# Side-chain swaps in a nanobody against Sporolactobacillus thioredoxin

Target, thioredoxin from Sporolactobacillus: MKAIESVEEFQKVISGPKTVIIKFETTWCPDCKRLNMYVDDIVKDFKFEWFSADRDKFPDLGKDYQVLGIPSLLAFKNGKKTAHLRADDQSPEEIRDYLKTIDA

Starting nanobody, numbered sequentially rather than by an antibody scheme: QVQLQESGGGLVMTGGSLRLSCAVSGRTSKVKIVAWFRQAPGKEREFVSGMSLKYGETYSADSVKDRFTISRDKTKNTVYLQMNSLKPEDTAVYYCAALSLNIVNELPRPDLYKYWGQGTQVTVSS

Modelled complex:
Amino acid sequence: MKAIESVEEFQKVISGPKTVIIKFETTWCPDCKRLNMYVDDIVKDFKFEWFSADRDKFPDLGKDYQVLGIPSLLAFKNGKKTAHLRADDQSPEEIRDYLKTIDA
Amino acid sequence: QVQLQESGGGLVMTGGSLRLSCAVSGRTSKVKIVAWFRQAPGKEREFVSGMSLKYGETYSADSVKDRFTISRDKTKNTVYLQMNSLKPEDTAVYYCAALSLNIVNELPRPDLYKYWGQGTQVTVSS
């Protein structure tokens, strides 16, 4: 999963016509580490574009999109947030259920 | 599994108040959001109010946000809908629904909710 390296990159990737999933996380977060143990298997089963964003590196992005907990999975299409899951207390199957509700 | 039981419905006069209760039982740790929906005769089921149990955030439909308040009692696994200034157009069957996904937006979508109560009738007369 590619990490977002700048705010400019973030704005570019969310502006496209296809749904992008942004995984907001931090390097120290135990729930983020737990998600990362299985997220790659989930990613390959869906036709979204995926990126990670470090909330400590990009605190204004976290604030602007109301990322109050981590990890969080946000969907974007045409520059707009279309779905937002707080994933810290979700099983792999619950995350797959969430992704099934999102338009590609 | 999760079971939901509504109570507190009944007949009330215009301008009156009712408090609905939704008792949540079974695998209650899987419940992330509890919401109230309602369905009047001949109309589609519509969102009334919802609450994130972990974060305490509440959301209400514009038509009721000044009159209805959703709340919970953490010790009883019960979510309440306090309905004030009731109008005849509030007449409906009220349903409690639960969602195992901790979503932030899209609470009004009934197709996301896996668990539903059987409903309680609210009738507002003039």

All structures and outcomes described here were computed, not measured in the laboratory.

Mutant 1. The nanobody received arginine in place of Ser100, methionine in place of Leu101 and threonine in place of Asn102, all in CDR3. Predicted affinity fell sharply. Leu101 had rested against the target's Leu85, Glu94 and Tyr98, while its two neighbours made backbone hydrogen bonds to the target's Gln90 and, for Asn102, Arg86. The mutant could not be placed reliably on the target, so its contacts were unknown.

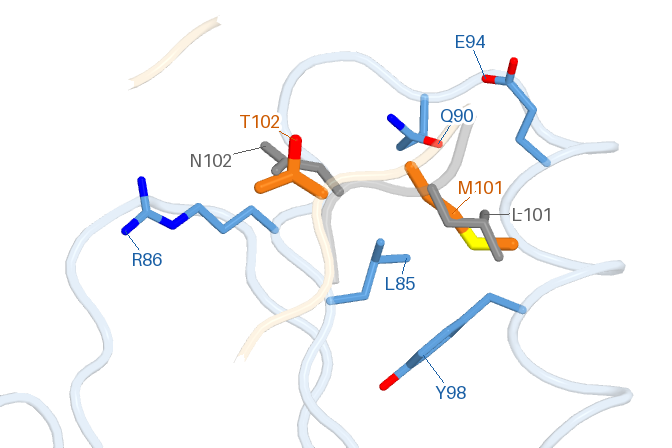
Methionine in place of Leu101 and threonine in place of Asn102 near target Leu85, Arg86 and Tyr98, with old side chains gray, new ones orange and target residues blue. Only one of the repeated predictions is pictured each time, with dashes for its possible hydrogen bonds; the text follows the consensus of the predictions, so the two can differ.

Mutant 2. Tyrosine went in place of Lys32 in CDR1, arginine in place of Lys54 in CDR2 and leucine in place of Ile103 in CDR3. The modelled interaction got weaker. The lysines had formed salt bridges with the target's Asp89 and Asp88, respectively. Tyr32 offered only hydrogen bonds, Arg54 turned to Asp89, and the binder's Glu57 lost its bridge to target Arg86. Poorer charge pairing probably outweighed gains such as Leu103 reaching target Leu85.

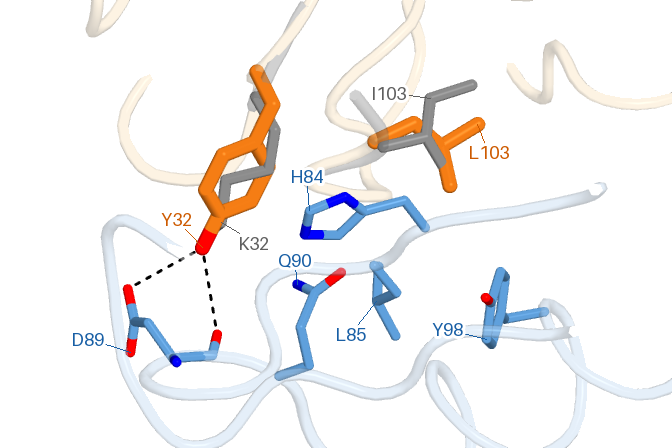
Leucine in place of Ile103 and tyrosine in place of Lys32, with target Leu85, Asp89 and Tyr98.

Mutant 3. Leucine in place of Lys32, with histidine in place of Leu101, was predicted to be highly deleterious. No dependable pose emerged. Leucine could not supply the charge that had paired with target Asp89, and histidine may have been a poor match for the nonpolar surface around target Leu85 and Tyr98.

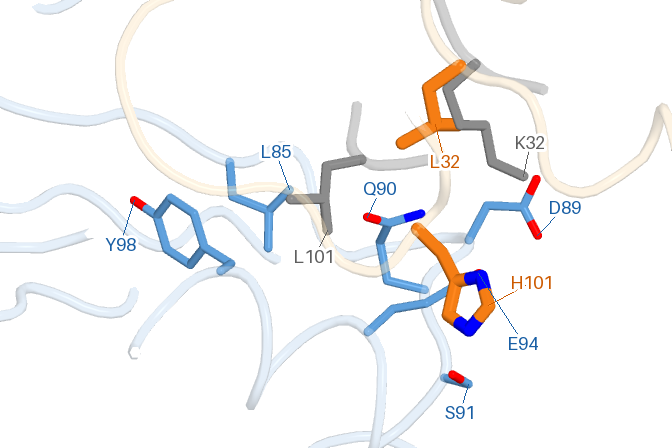
Histidine in place of Leu101 and leucine in place of Lys32, overlaid on the earlier pose beside target Asp89, Glu94 and Tyr98.

Mutant 4. This combined glutamate in place of Tyr55 in CDR2, lysine in place of Leu101 and valine in place of Asn102. The set was predicted to weaken binding greatly. Tyr55 and Asn102 had both lain against target Arg86, and the lysine brought a charge to a position used for hydrophobic packing. Any of these changes could have mattered, but the complex was too uncertain to interpret.

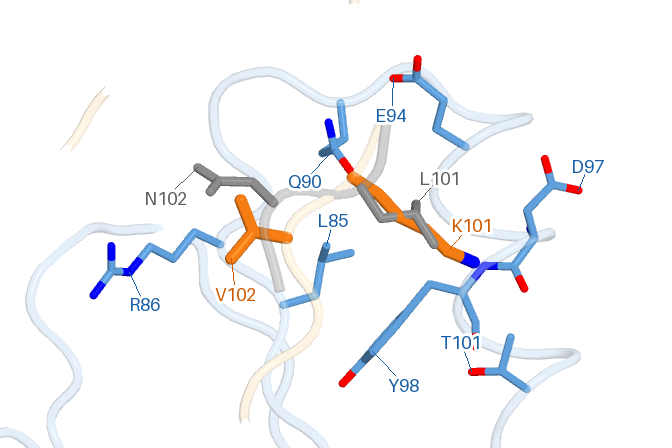
Lysine in place of Leu101 and valine in place of Asn102, superimposed on the earlier pose with target Leu85, Arg86 and Tyr98.

Mutant 5. CDR3 took phenylalanine in place of Leu101, leucine in place of Glu106 and isoleucine in place of Leu112. Predicted affinity fell. The ring kept contact with target Leu85 and Tyr98 and traded Glu94 for Asp97. Leu106 settled on target Ala83, and Ile112 stayed on target Thr101. The binder's Ser100 lost its hydrogen bond to target Gln90, but other contacts appeared, leaving no clear explanation.

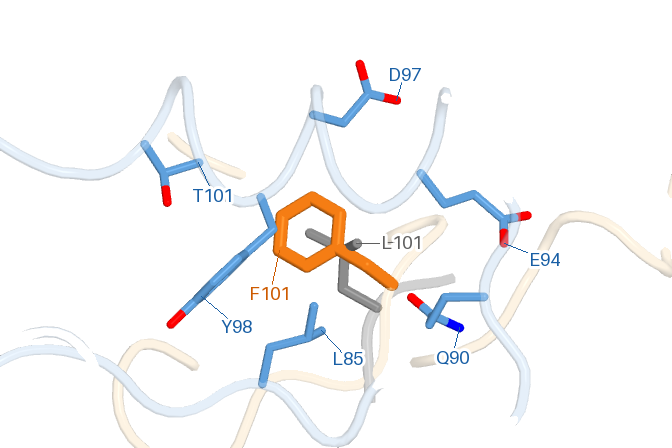
Phenylalanine in place of Leu101, among target Leu85, Glu94, Asp97 and Tyr98.

Mutant 6. The swaps were aspartate in place of Glu57 in CDR2, and threonine in place of Leu99 and leucine in place of Ser100 in CDR3. The modelled interaction got stronger, and all three entered the working design, until then the starting sequence. The shorter Asp57 gave up the salt bridge to target Arg86, position 99 still made no lasting contact, and Leu100 kept the backbone bond to target Gln90. Further along, the binder's Glu106 gained a hydrogen bond to the backbone of target His84 and packing against Tyr98, suggesting that the loop had settled more favorably.

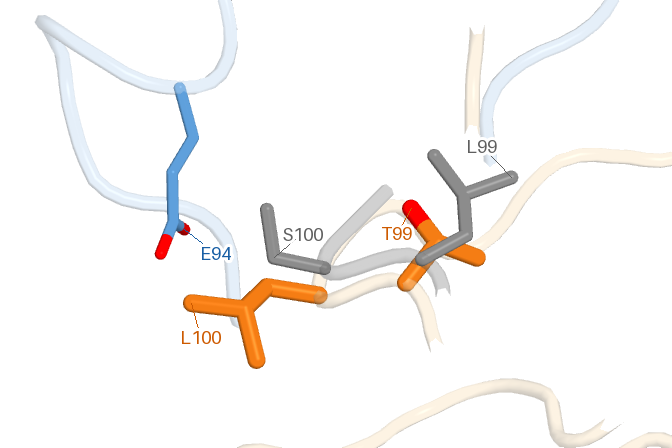
Leucine in place of Ser100 and threonine in place of Leu99, with target Glu94.

Mutant 7. Glycine in place of Lys32, methionine in place of Tyr55 and serine in place of Glu106 were together predicted to be damaging. Met55 still leaned on target Arg86, but glycine removed the salt bridge to target Asp89. Serine seemed too short to reproduce the glutamate's hydrogen bonds to target His84 and Tyr98, and the binder's Ile103 also slipped off Tyr98.

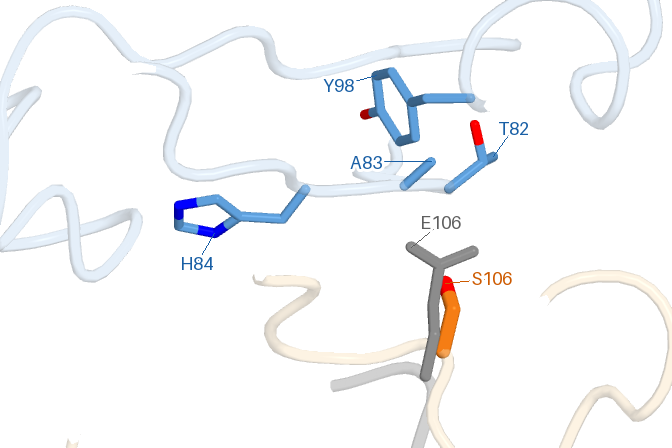
Serine in place of Glu106, near target Thr82, Ala83, His84 and Tyr98.

Mutant 8. Late in CDR3, glutamate went in place of Pro110 and isoleucine in place of Asp111. Predicted affinity rose, and the working design kept both. Neither original residue had touched the target consistently, nor did Glu110, but Ile111 lay against target Thr101. That added nonpolar contact was a plausible source of the gain, although removing the proline could also have helped.

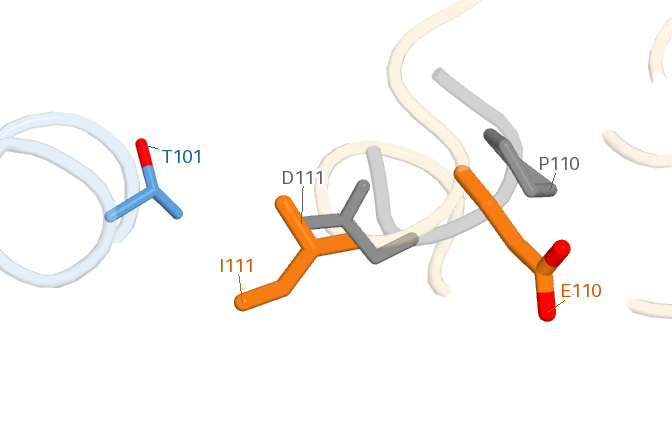
Isoleucine in place of Asp111 and glutamate in place of Pro110, with target Thr101.

Mutant 9. With aspartate in place of Leu100 and phenylalanine in place of Ile111, the modelled interaction became much weaker. Phe111 preserved the contact with target Thr101. Leu100 had sat against target Glu94, however, so aspartate there brought two negative charges together. Repulsion was the likely problem, perhaps compounded by the loss of the bridge between binder Lys32 and target Asp89.

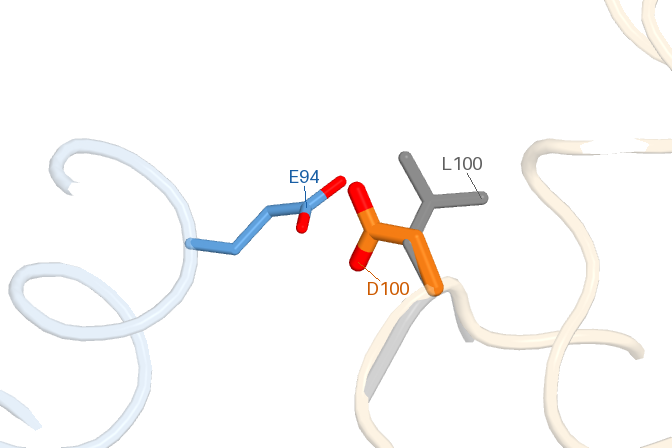
Aspartate in place of Leu100, beside target Glu94.

Mutant 10. Alanine was put in place of Lys30 in CDR1, with valine in place of Leu101 and aspartate in place of Val104 in CDR3. Predicted affinity dropped steeply. Alanine erased a salt bridge to target Glu94, and the smaller Val101 no longer reached target Leu85. Asp104 retained the backbone pairing with target His84 but lost valine's packing against Arg86, and it formed no salt bridge with that arginine despite their opposite charges.

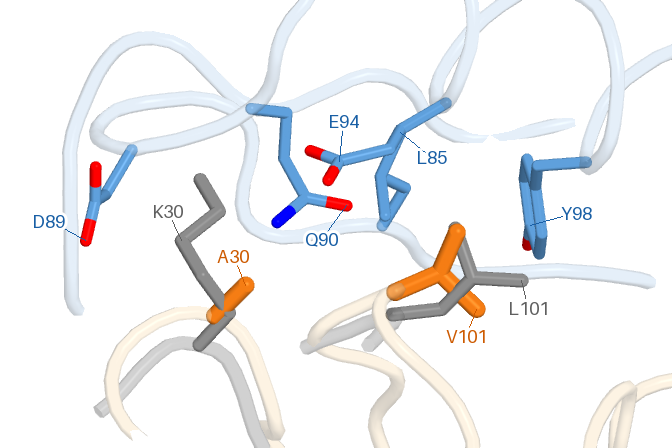
Valine in place of Leu101 and alanine in place of Lys30, with target Leu85, Glu94 and Tyr98.

Mutant 11. Arginine in place of Leu101 and aspartate in place of Asn105 were predicted to be severely damaging. Asn105 had hydrogen-bonded to target Gln66, and no trustworthy pose showed what replaced that bond. As with lysine earlier, the result hinted that a positive charge did not suit position 101, even with the target's Glu94 and Asp97 nearby.

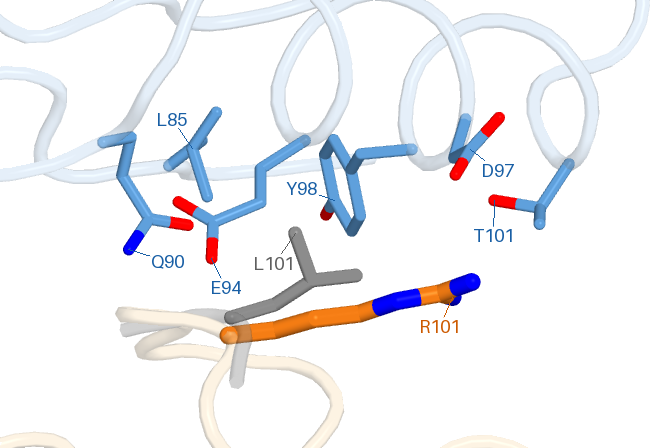
Arginine in place of Leu101, near target Leu85, Glu94, Asp97 and Tyr98.

Mutant 12. The binder took phenylalanine in place of Tyr55, arginine in place of Glu106 and phenylalanine in place of Ile111. The combination was predicted to be roughly neutral and was not carried forward. The two rings maintained the packing against target Arg86 and Thr101. Arg106 abandoned target His84 and Tyr98 for hydrogen bonds to Thr101, while the binder's Asn105 moved from target Gln66 to the His84 backbone. The new contacts apparently offset the losses, which included some packing on target Leu85.

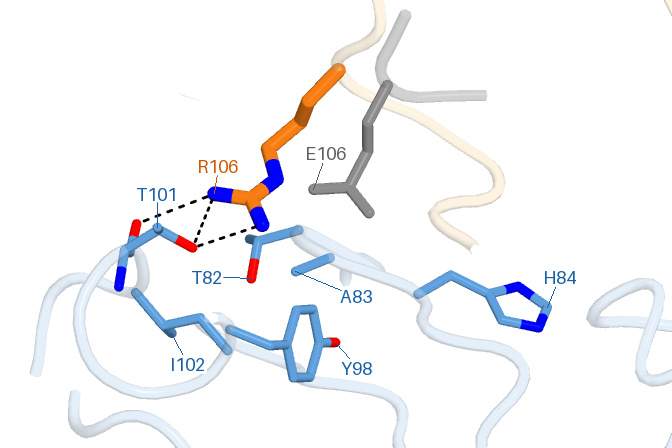
Arginine in place of Glu106, with target His84, Tyr98 and Thr101.

Mutant 13. Proline in place of Glu106, paired with arginine in place of Lys114 near the end of CDR3, was predicted to weaken binding. Arg114 conserved the salt bridge to target Asp97. Proline, with no polar side chain, lost the glutamate's contacts with target Ala83, His84 and Tyr98, making it the likelier cause.

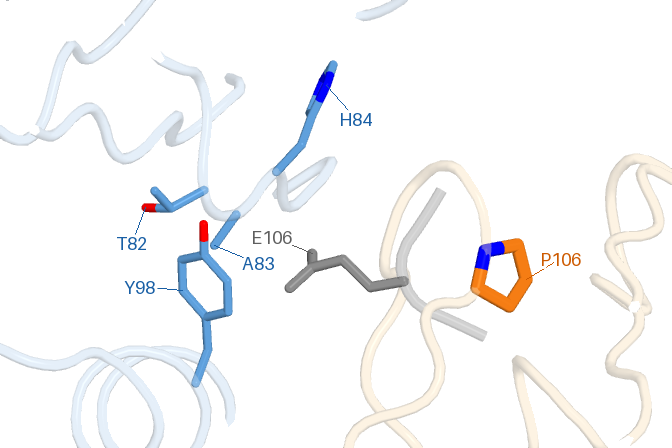
Proline in place of Glu106, near target Ala83, His84 and Tyr98.

Mutant 14. Three adjacent swaps put asparagine in place of Val104, tyrosine in place of Asn105 and alanine in place of Glu106. The modelled interaction got far weaker. Asn104 held the backbone pairing with target His84 but came away from Arg86, as aspartate had. Tyr105 and Ala106 made no stable contacts, and new packing by the binder's Leu107 and Arg109 seemingly could not replace the missing hydrogen bonds.

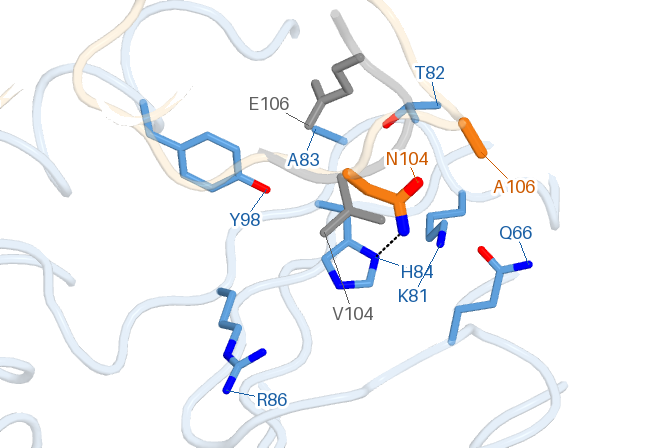
Asparagine in place of Val104 and alanine in place of Glu106, with target Ala83, His84, Arg86 and Tyr98.

Mutant 15. This carried tryptophan in place of Leu100, glycine in place of Ile103 and glutamine in place of Glu106. A large fall in predicted affinity followed. Trp100 kept the backbone bond to target Gln90 but not the packing against Glu94. Glycine had no side chain to cover target Tyr98, and Gln106 also left that ring, bonding to target Thr101 instead. Uncovering Tyr98 and making the loop more flexible may both have contributed.

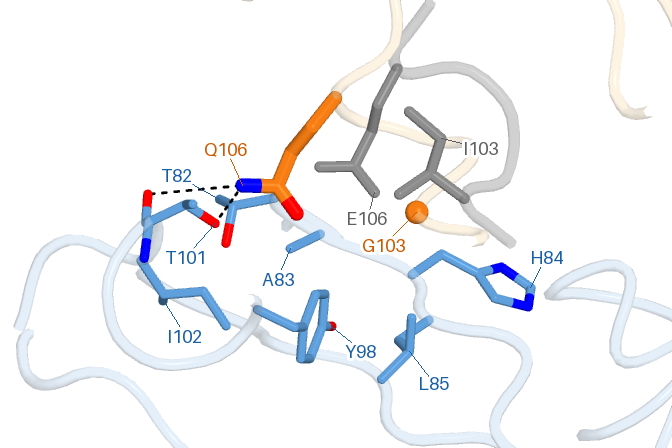
Glutamine in place of Glu106 and glycine in place of Ile103, with target His84, Tyr98 and Thr101.

Mutant 16. Glutamate went in place of Asp57, tyrosine in place of Leu101 and valine in place of Ile103. The swaps were predicted to be beneficial and joined the working design. The longer Glu57 restored the original salt bridge to target Arg86. Tyr101 left target Leu85 and lay along the helix bearing Glu94, Asp97 and Tyr98, while Val103 still touched Tyr98. A ring with a polar tip may suit that partly charged surface, but its effect could not be separated from those of the other swaps.

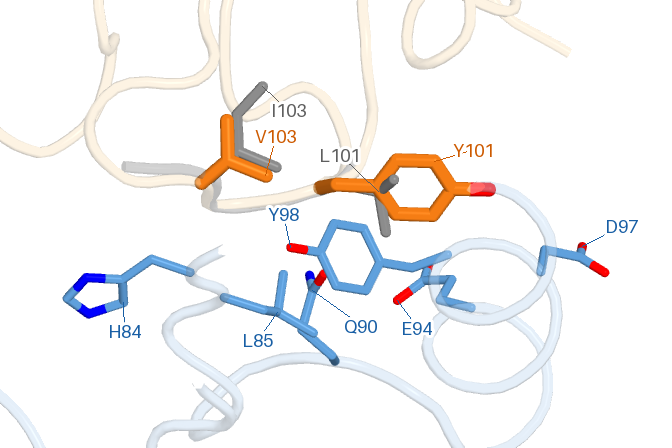
Tyrosine in place of Leu101 and valine in place of Ile103, with target Leu85, Glu94, Asp97 and Tyr98.

Mutant 16 was the best design overall, with predicted binding far stronger than at the start. It carried Thr99, Leu100, Tyr101, Val103, Glu110 and Ile111, with position 57 back to glutamate.

Final sequence: QVQLQESGGGLVMTGGSLRLSCAVSGRTSKVKIVAWFRQAPGKEREFVSGMSLKYGETYSADSVKDRFTISRDKTKNTVYLQMNSLKPEDTAVYYCAATLYNVVNELPREILYKYWGQGTQVTVSS

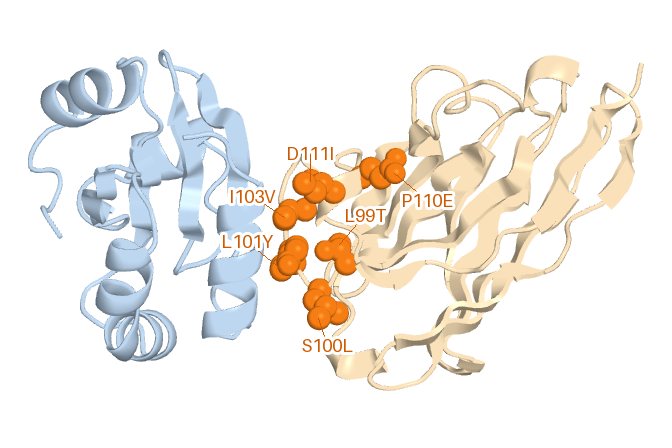
The whole final complex, with the target pale blue, the binder pale orange and side chains that differ from the start as orange spheres.

Against this target, the predictions favor a CDR3 that pairs its backbone with the target's His84 and Arg86 through Asn102 and Val104. They also favor uncharged side chains over the neighbouring helix: Tyr101, Val103 and Leu112 around target Tyr98, and a hydrophobic residue at binder position 111 against target Thr101. Binder positions 105 and 106 appear to prefer hydrogen-bonding side chains, with glutamate at 106 retained and arginine tolerated in one combination.

Around that core, the models favor complementary charges. Binder lysines 30, 32, 54 and 114 meet target Glu94, Asp89, Asp88 and Asp97, respectively, while binder Glu57 and an aromatic residue at 55 meet target Arg86. On the binder, the predictions argue against an acid at 100, a positive charge at 101, glycine at 103, a polar residue at 104, a short side chain at 106 and the loss of Lys32. Because every mutant combined several swaps, each of these preferences remains an inference.